Minibinder variants against a Streptomyces HNH endonuclease

Target sequence: MWKRRKGARPARILPLELCDLCAATFPQEEAKRGYVPDSSSVHPTNDGYDGLRALTACGDDHFEVLRKQYLRRPYVEEELWAAKITRVLTTGPPTLTMDQLGCRTGLHEPELRRAIAWHNERMRRYAAEE

Starting binder: HPTAEEILERSPDIEDKFEMIYKLALRKVLNPQSSKDRIRSFVSMAVARELPQLSEEEKRVLVDAIIEDLKAAQ

The predicted pose of the binder on its target:
Amino acid sequence: MWKRRKGARPARILPLELCDLCAATFPQEEAKRGYVPDSSSVHPTNDGYDGLRALTACGDDHFEVLRKQYLRRPYVEEELWAAKITRVLTTGPPTLTMDQLGCRTGLHEPELRRAIAWHNERMRRYAAEE
Amino acid sequence: HPTAEEILERSPDIEDKFEMIYKLALRKVLNPQSSKDRIRSFVSMAVARELPQLSEEEKRVLVDAIIEDLKAAQ
Repeated sequence: MWKRRKGARPARILPLELCDLCAATFPQEEAKRGYVPDSSSVHPTNDGYDGLRALTACGDDHFEVLRKQYLRRPYVEEELWAAKITRVLTTGPPTLTMDQLGCRTGLHEPELRRAIAWHNERMRRYAAEE
Repeated sequence: HPTAEEILERSPDIEDKFEMIYKLALRKVLNPQSSKDRIRSFVSMAVARELPQLSEEEKRVLVDAIIEDLKAAQ
């Protein structure tokens, strides 16, 4: 951390935003905000936001460009399920039974198996590319 | 090569804009639902817009410093 940040000021919310498309700074009250589908995204404490990506833009035109970019991305259910499993394993007990994992994630056993298989295949491919 | 500290000590204006960009980038990174995979691009564009007087190397030094601090803050 930079020297002026130590003990000078607490972290706080500025009245500005950065546009997710052009990085312009603009007044926070002018922000165009919304959610788009994104299977890689889970929320740490509110499952209602799982599978959603938050976008912030300086205007409707830039927001629509971002929305269209995100809608072109593949939505992969197994990716979302794997993210839910990872959240449980990183915020609670490090080992769980399949029944316990199902209860904590809200996934049934077939979904758990597909998510784990998908995750393991991605990790295998990542390691092979090294 | 100048360090990030040397660049920031040059004027309070440079330091204020750097701190603003850092705080806005940090807010974006700390939001679990935000787009984090473009954070370096956002920071680079913001530095270029707010500090056009800096050389390309000086801009890169400040961008690198912000990105390193963001990784440490997560």

Every structure and binding effect described here was predicted by computation rather than measured.

1. Candidate E15N matched the running best, the starting binder, in predicted binding. In binder helix 2, Glu15 had lain against target Arg4 and formed a salt bridge with it, whereas the neutral Asn15 only grazed target Arg5. Binder Glu19 gained a salt bridge to Arg5, which may have offset the loss. The change was not kept.

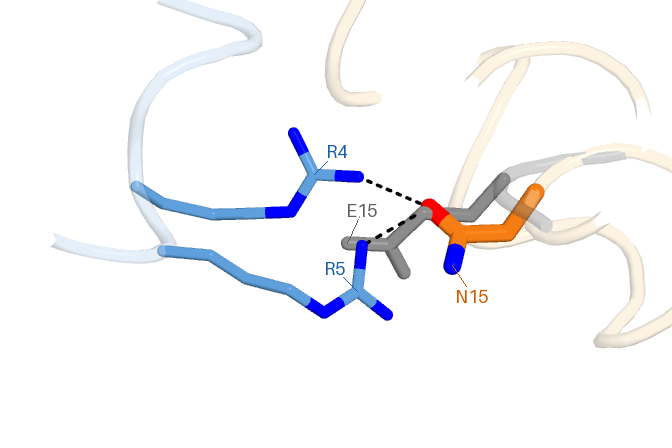
E15N beside target Arg4 and Arg5, with the old side chain gray, the new one orange and target residues blue. Dashes in these pictures mark polar contacts in a single prediction; a bond that most other predictions lack is treated as absent in the text.

2. Changed by D69M, the binder was predicted to bind about as strongly as before. Asp69 in helix 4 had touched target Met1 and Trp2 and hydrogen-bonded to the latter. Methionine retained both neighbors without the bond, while binder Glu15 picked up a hydrogen bond to Trp2, possibly compensating. Asp69 stayed.

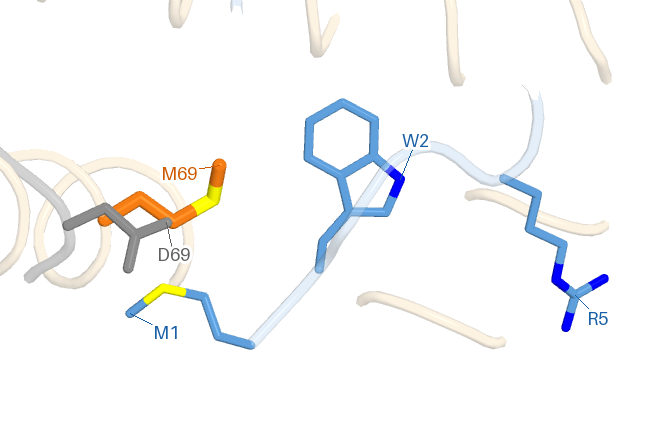
D69M with target Met1, Trp2 and Arg5.

3. With K28Y, the binder was expected to bind less avidly. Lys28 in helix 2 had formed a salt bridge with target Asp20, a charge pairing that tyrosine cannot supply. The candidate could not be placed reliably on the target, so that explanation remained an inference. Lys28 was retained.

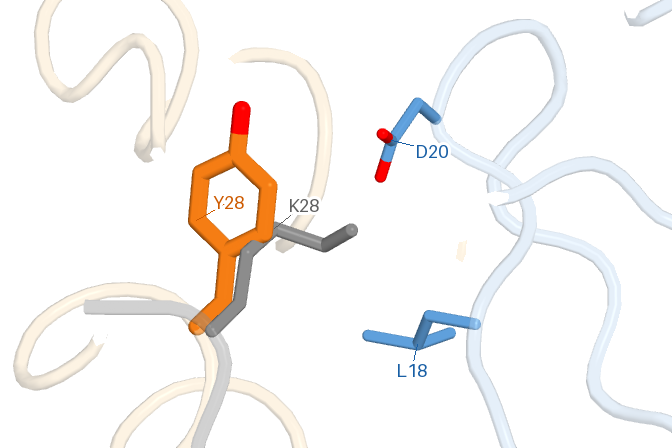
K28Y near target Leu18 and Asp20.

4. For the M45K candidate, computed affinity held steady. Met45 in helix 3 had rested on target Cys22 and Ala23; lysine instead donated a hydrogen bond to the backbone of target Leu21. The exchange of nonpolar packing for a polar bond appeared roughly even and was not adopted.

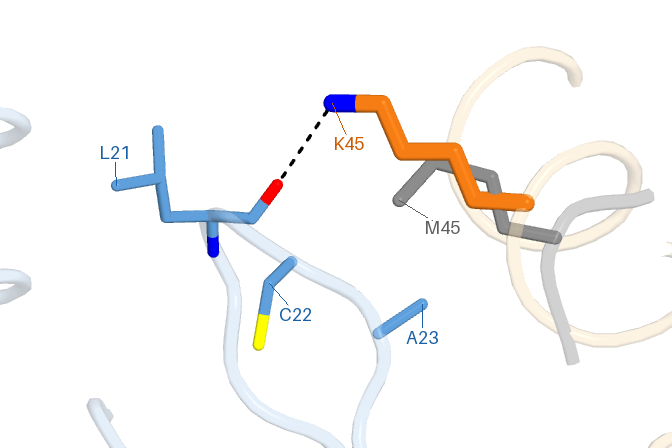
M45K with target Leu21, Cys22 and Ala23.

5. The predicted affinity of E5F, set against the running best, came out even. Glu5 in helix 1 had leaned on target Trp2, but phenylalanine scarcely reached it. An aromatic ring near the indole did not bring close packing, and Glu5 remained.

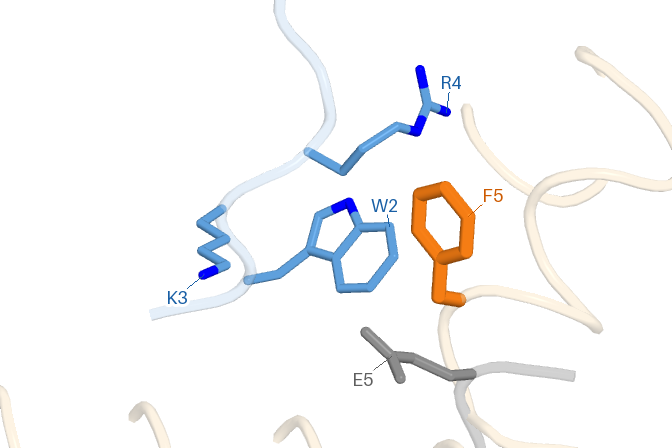
E5F alongside target Trp2, Lys3 and Arg4.

6. The modelled interface after Y22I was plausibly as stable as before. Neither tyrosine nor isoleucine at this helix 2 position held a lasting target contact. The salt bridge from binder Glu15 to target Arg4 disappeared without evident cost. The change was set aside.

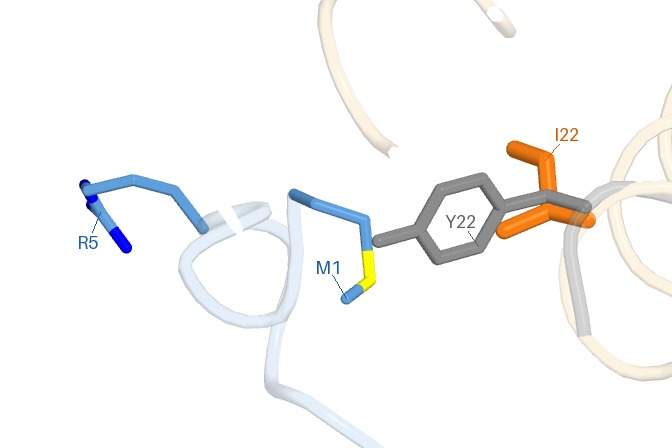
Y22I with target Met1 and Arg5.

7. Candidate E15A stood level with the running best in the predictions. Alanine gave up the packing and salt bridge with target Arg4 and merely brushed target Arg5. Together with E15N, this suggested that the binder did not depend on a negative charge here. The running best was unchanged.

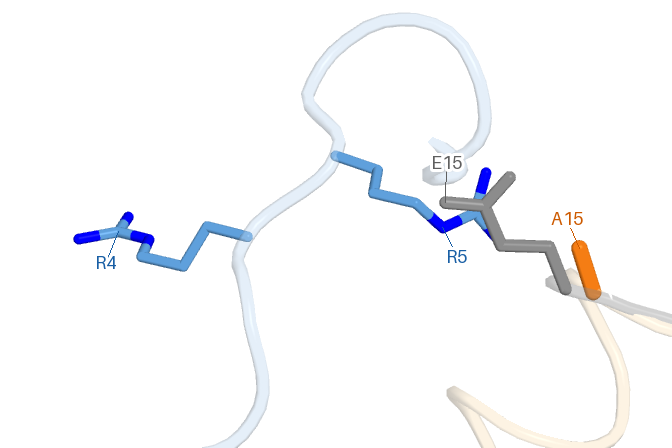
E15A near target Arg4 and Arg5.

8. Once changed by A72E, the binder was predicted to bind just about as strongly. Ala72 in helix 4 had no persistent target partner, and the longer glutamate only skimmed target Met1. The position seemed too peripheral to contribute much, and alanine stayed.

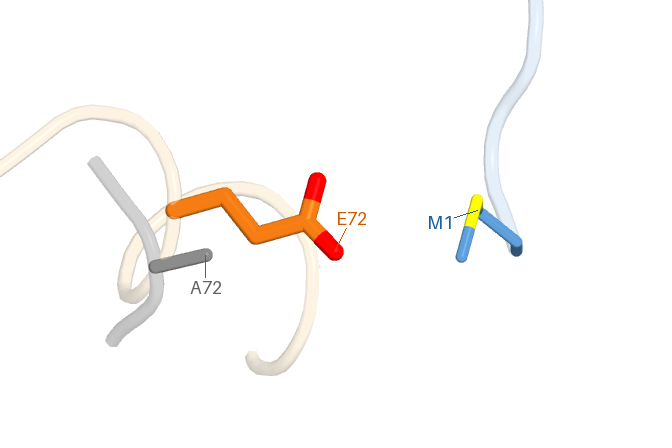
A72E beside target Met1.

9. With A65W, the binder was expected to hold the target much as before. Both the small alanine and the bulky tryptophan in helix 4 sat against target Trp2. Binder Glu15 and Glu19 also came to touch Trp2, and binder Asp16 paired with target Arg4, but these additions brought no advantage. The change was dropped.

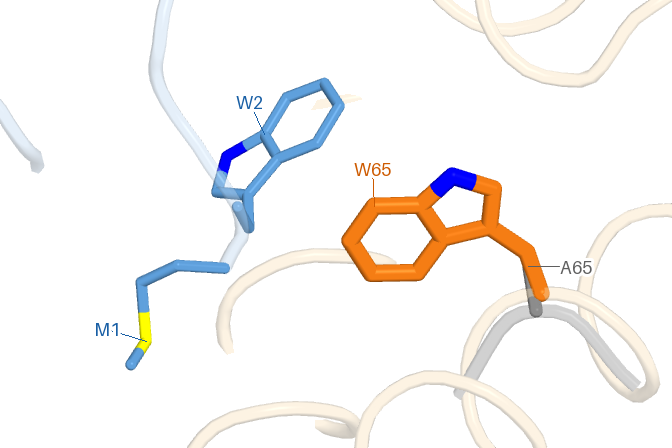
A65W with target Met1 and Trp2.

10. For the M20W candidate, predicted affinity declined. Met20 in helix 2 had nestled against Leu16 on a target strand. No dependable bound arrangement emerged with tryptophan; its large, rigid ring may not have fitted where flexible methionine did. Met20 was kept.

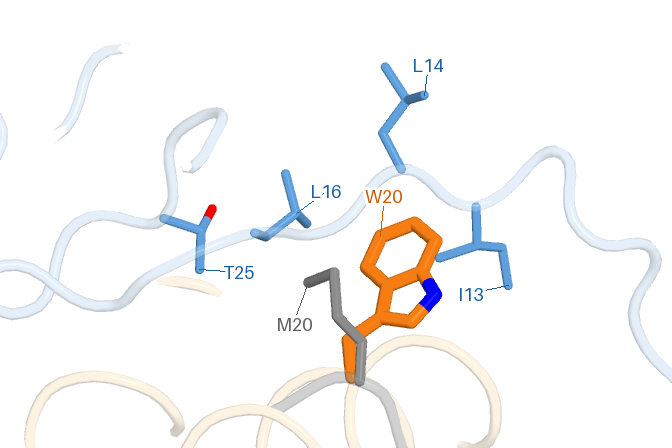
M20W among target Ile13, Leu14, Leu16 and Thr25.

11. Against the running best, the computed affinity of D37E came out even. Asp37 in helix 3 had made no regular target contact, while glutamate, one methylene longer, reached target Arg73 to form a salt bridge. Such pairs often gain little because both charges must shed water, which may have applied here. The change was not carried forward.

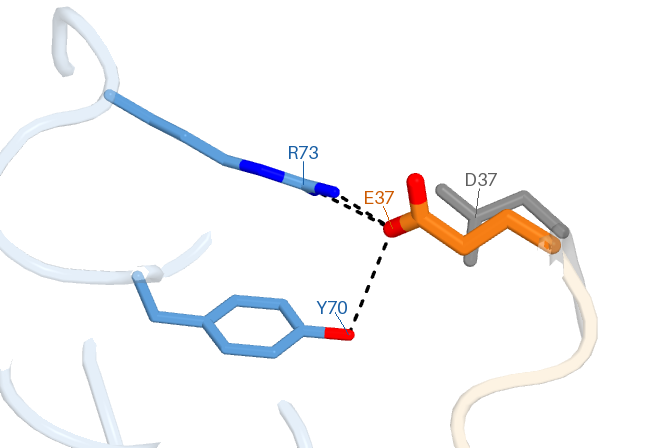
D37E near target Tyr70 and Arg73.

12. The interface after K28E was predicted to be far less stable. The change replaced the positive partner of target Asp20 with another acid, and no trustworthy placement of the binder resulted. Charge repulsion, added to the lost salt bridge, could explain why glutamate fared worse than neutral tyrosine. Binder Lys28 again stayed.

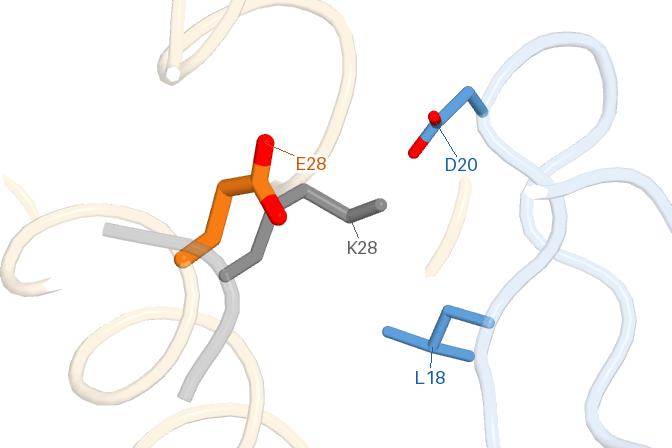
K28E with target Leu18 and Asp20.

13. Candidate L24V matched the running best in computed binding. Leu24 in helix 2 had covered target Leu16, Leu18 and Thr25. The shorter valine kept both leucines and touched target Glu17 in place of Thr25, while binder Arg27 lost its hydrogen bond to the target Leu14 backbone. Preserving the hydrophobic contact was apparently sufficient, but the change was not adopted.

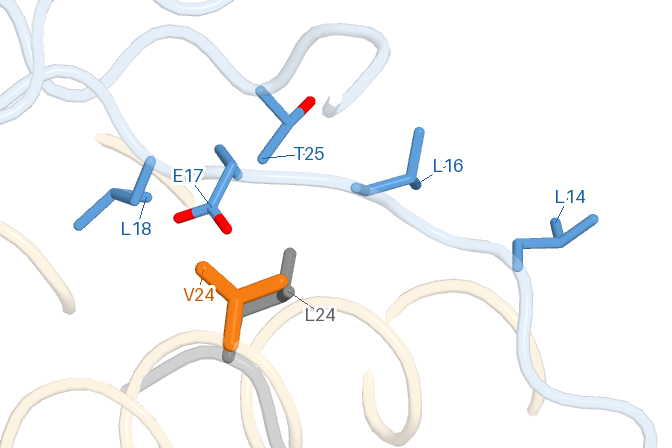
L24V among target Leu14, Leu16, Glu17, Leu18 and Thr25.

14. Changed by S34F, the binder was predicted to bind far more strongly. Ser34, in the loop between helices 2 and 3, had hydrogen-bonded through its backbone to target Arg53; phenylalanine lay against target Asp20. Binder Lys28 gained a salt bridge to target Glu17, and binder Pro32 and Gln33 gained packing against target His43 and Tyr49, respectively. Binder Ser35 lost its hydrogen bond to target Tyr70. The ring may have filled space that serine left empty and seated the loop more snugly. This candidate became the running best.

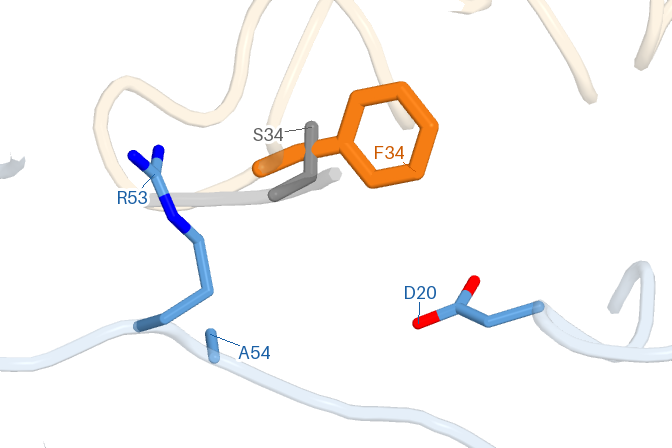
S34F beside target Asp20, Arg53 and Ala54.

15. With Q33T added to S34F, the binder was expected to bind less avidly. In the same loop, Gln33 had contacted target Tyr35, His43, Tyr49 and Ala54 and hydrogen-bonded to the Tyr49 backbone. Threonine preserved only the backbone-to-backbone bond with Ala54, probably because its short, branched side chain lacked the reach. Gln33 was retained.

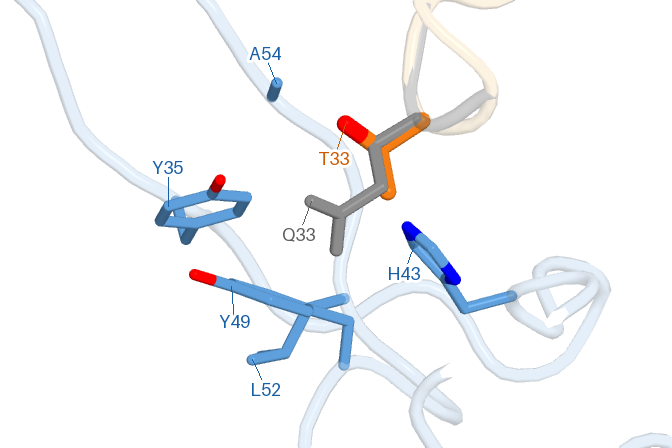
Q33T among target Tyr35, His43, Tyr49, Leu52 and Ala54.

16. For the A65Y candidate, predicted affinity declined sharply. In the running best, binder Ala65 no longer touched the target consistently. Tyrosine met target Trp2, and binder Asp16 and Glu19 gained salt bridges to target Arg4. These contacts did not explain the decline, nor did size alone, since tryptophan had been tolerated in the starting binder. The change was rejected.

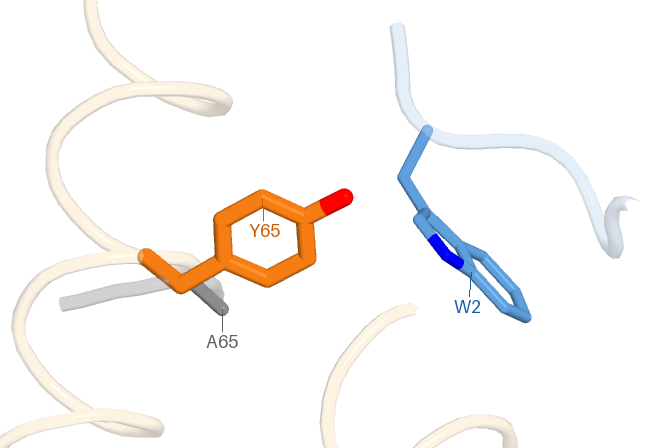
A65Y beside target Trp2.

17. The predicted affinity of F42L, set against the running best, came out ahead. Phe42 in helix 3 had spread over target Leu18, Cys19, Asp20 and Ala23, whereas leucine touched only the last two. Binder Gln33 regained a hydrogen bond to target Ser41 and stopped packing against target Tyr49. The smaller side chain may have shared the surface around Asp20 more comfortably with binder Phe34, though the contacts did not establish this. F42L joined S34F in the running best.

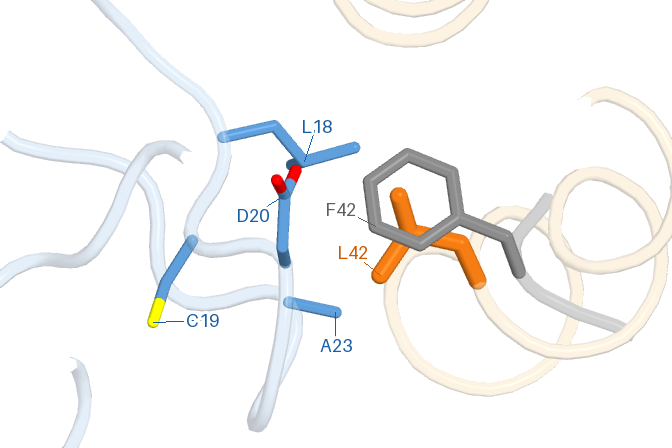
F42L with target Leu18, Cys19, Asp20 and Ala23.

18. The modelled interface after L8I was plausibly as stable as before. Leucine and isoleucine in helix 1 both rested on target Trp2, suggesting that either hydrophobic shape served. The hydrogen bond from binder Gln33 to target Ser41 was lost without a clear penalty. Leu8 stayed.

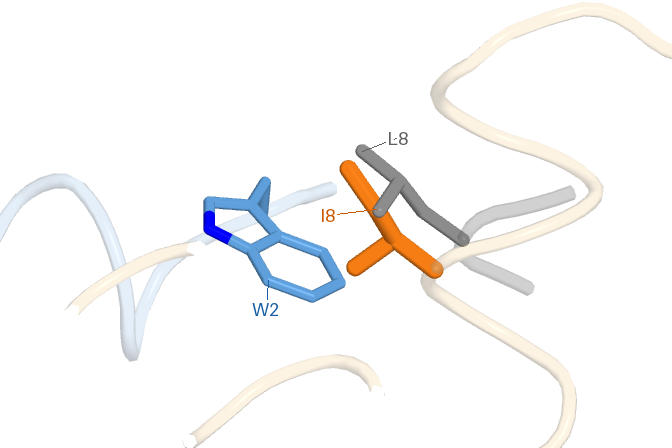
L8I beside target Trp2.

The best design overall carried S34F and F42L and was predicted to bind far better than the starting binder.

Final binder: HPTAEEILERSPDIEDKFEMIYKLALRKVLNPQFSKDRIRSLVSMAVARELPQLSEEEKRVLVDAIIEDLKAAQ

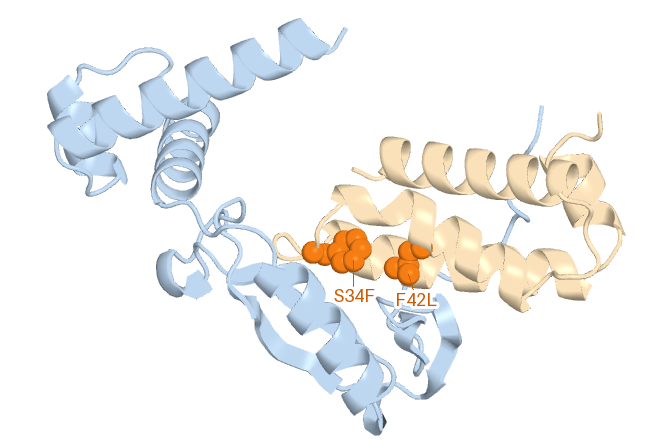
The whole final complex, with the target pale blue, the binder pale orange and the side chains changed by S34F and F42L as orange spheres.

For this target, the predictions favored a close fit around target Asp20 and the neighboring strands. On the binder, that meant a positive Lys28 to pair with the acid, an aromatic Phe34 to lie against it and, with Phe34 present, leucine rather than phenylalanine at position 42. They also favored the long, polar Gln33 reaching toward target Tyr35 and His43. Target Leu16 and Leu18 suited moderately sized hydrophobic partners: methionine at binder position 20 and leucine or valine at 24.

The predictions argued against tyrosine and especially glutamate at binder position 28, tryptophan at 20, threonine at 33 and tyrosine at 65. Other changes facing the target's N-terminal Met1, Trp2 and Arg4 made little difference, even when they added contacts.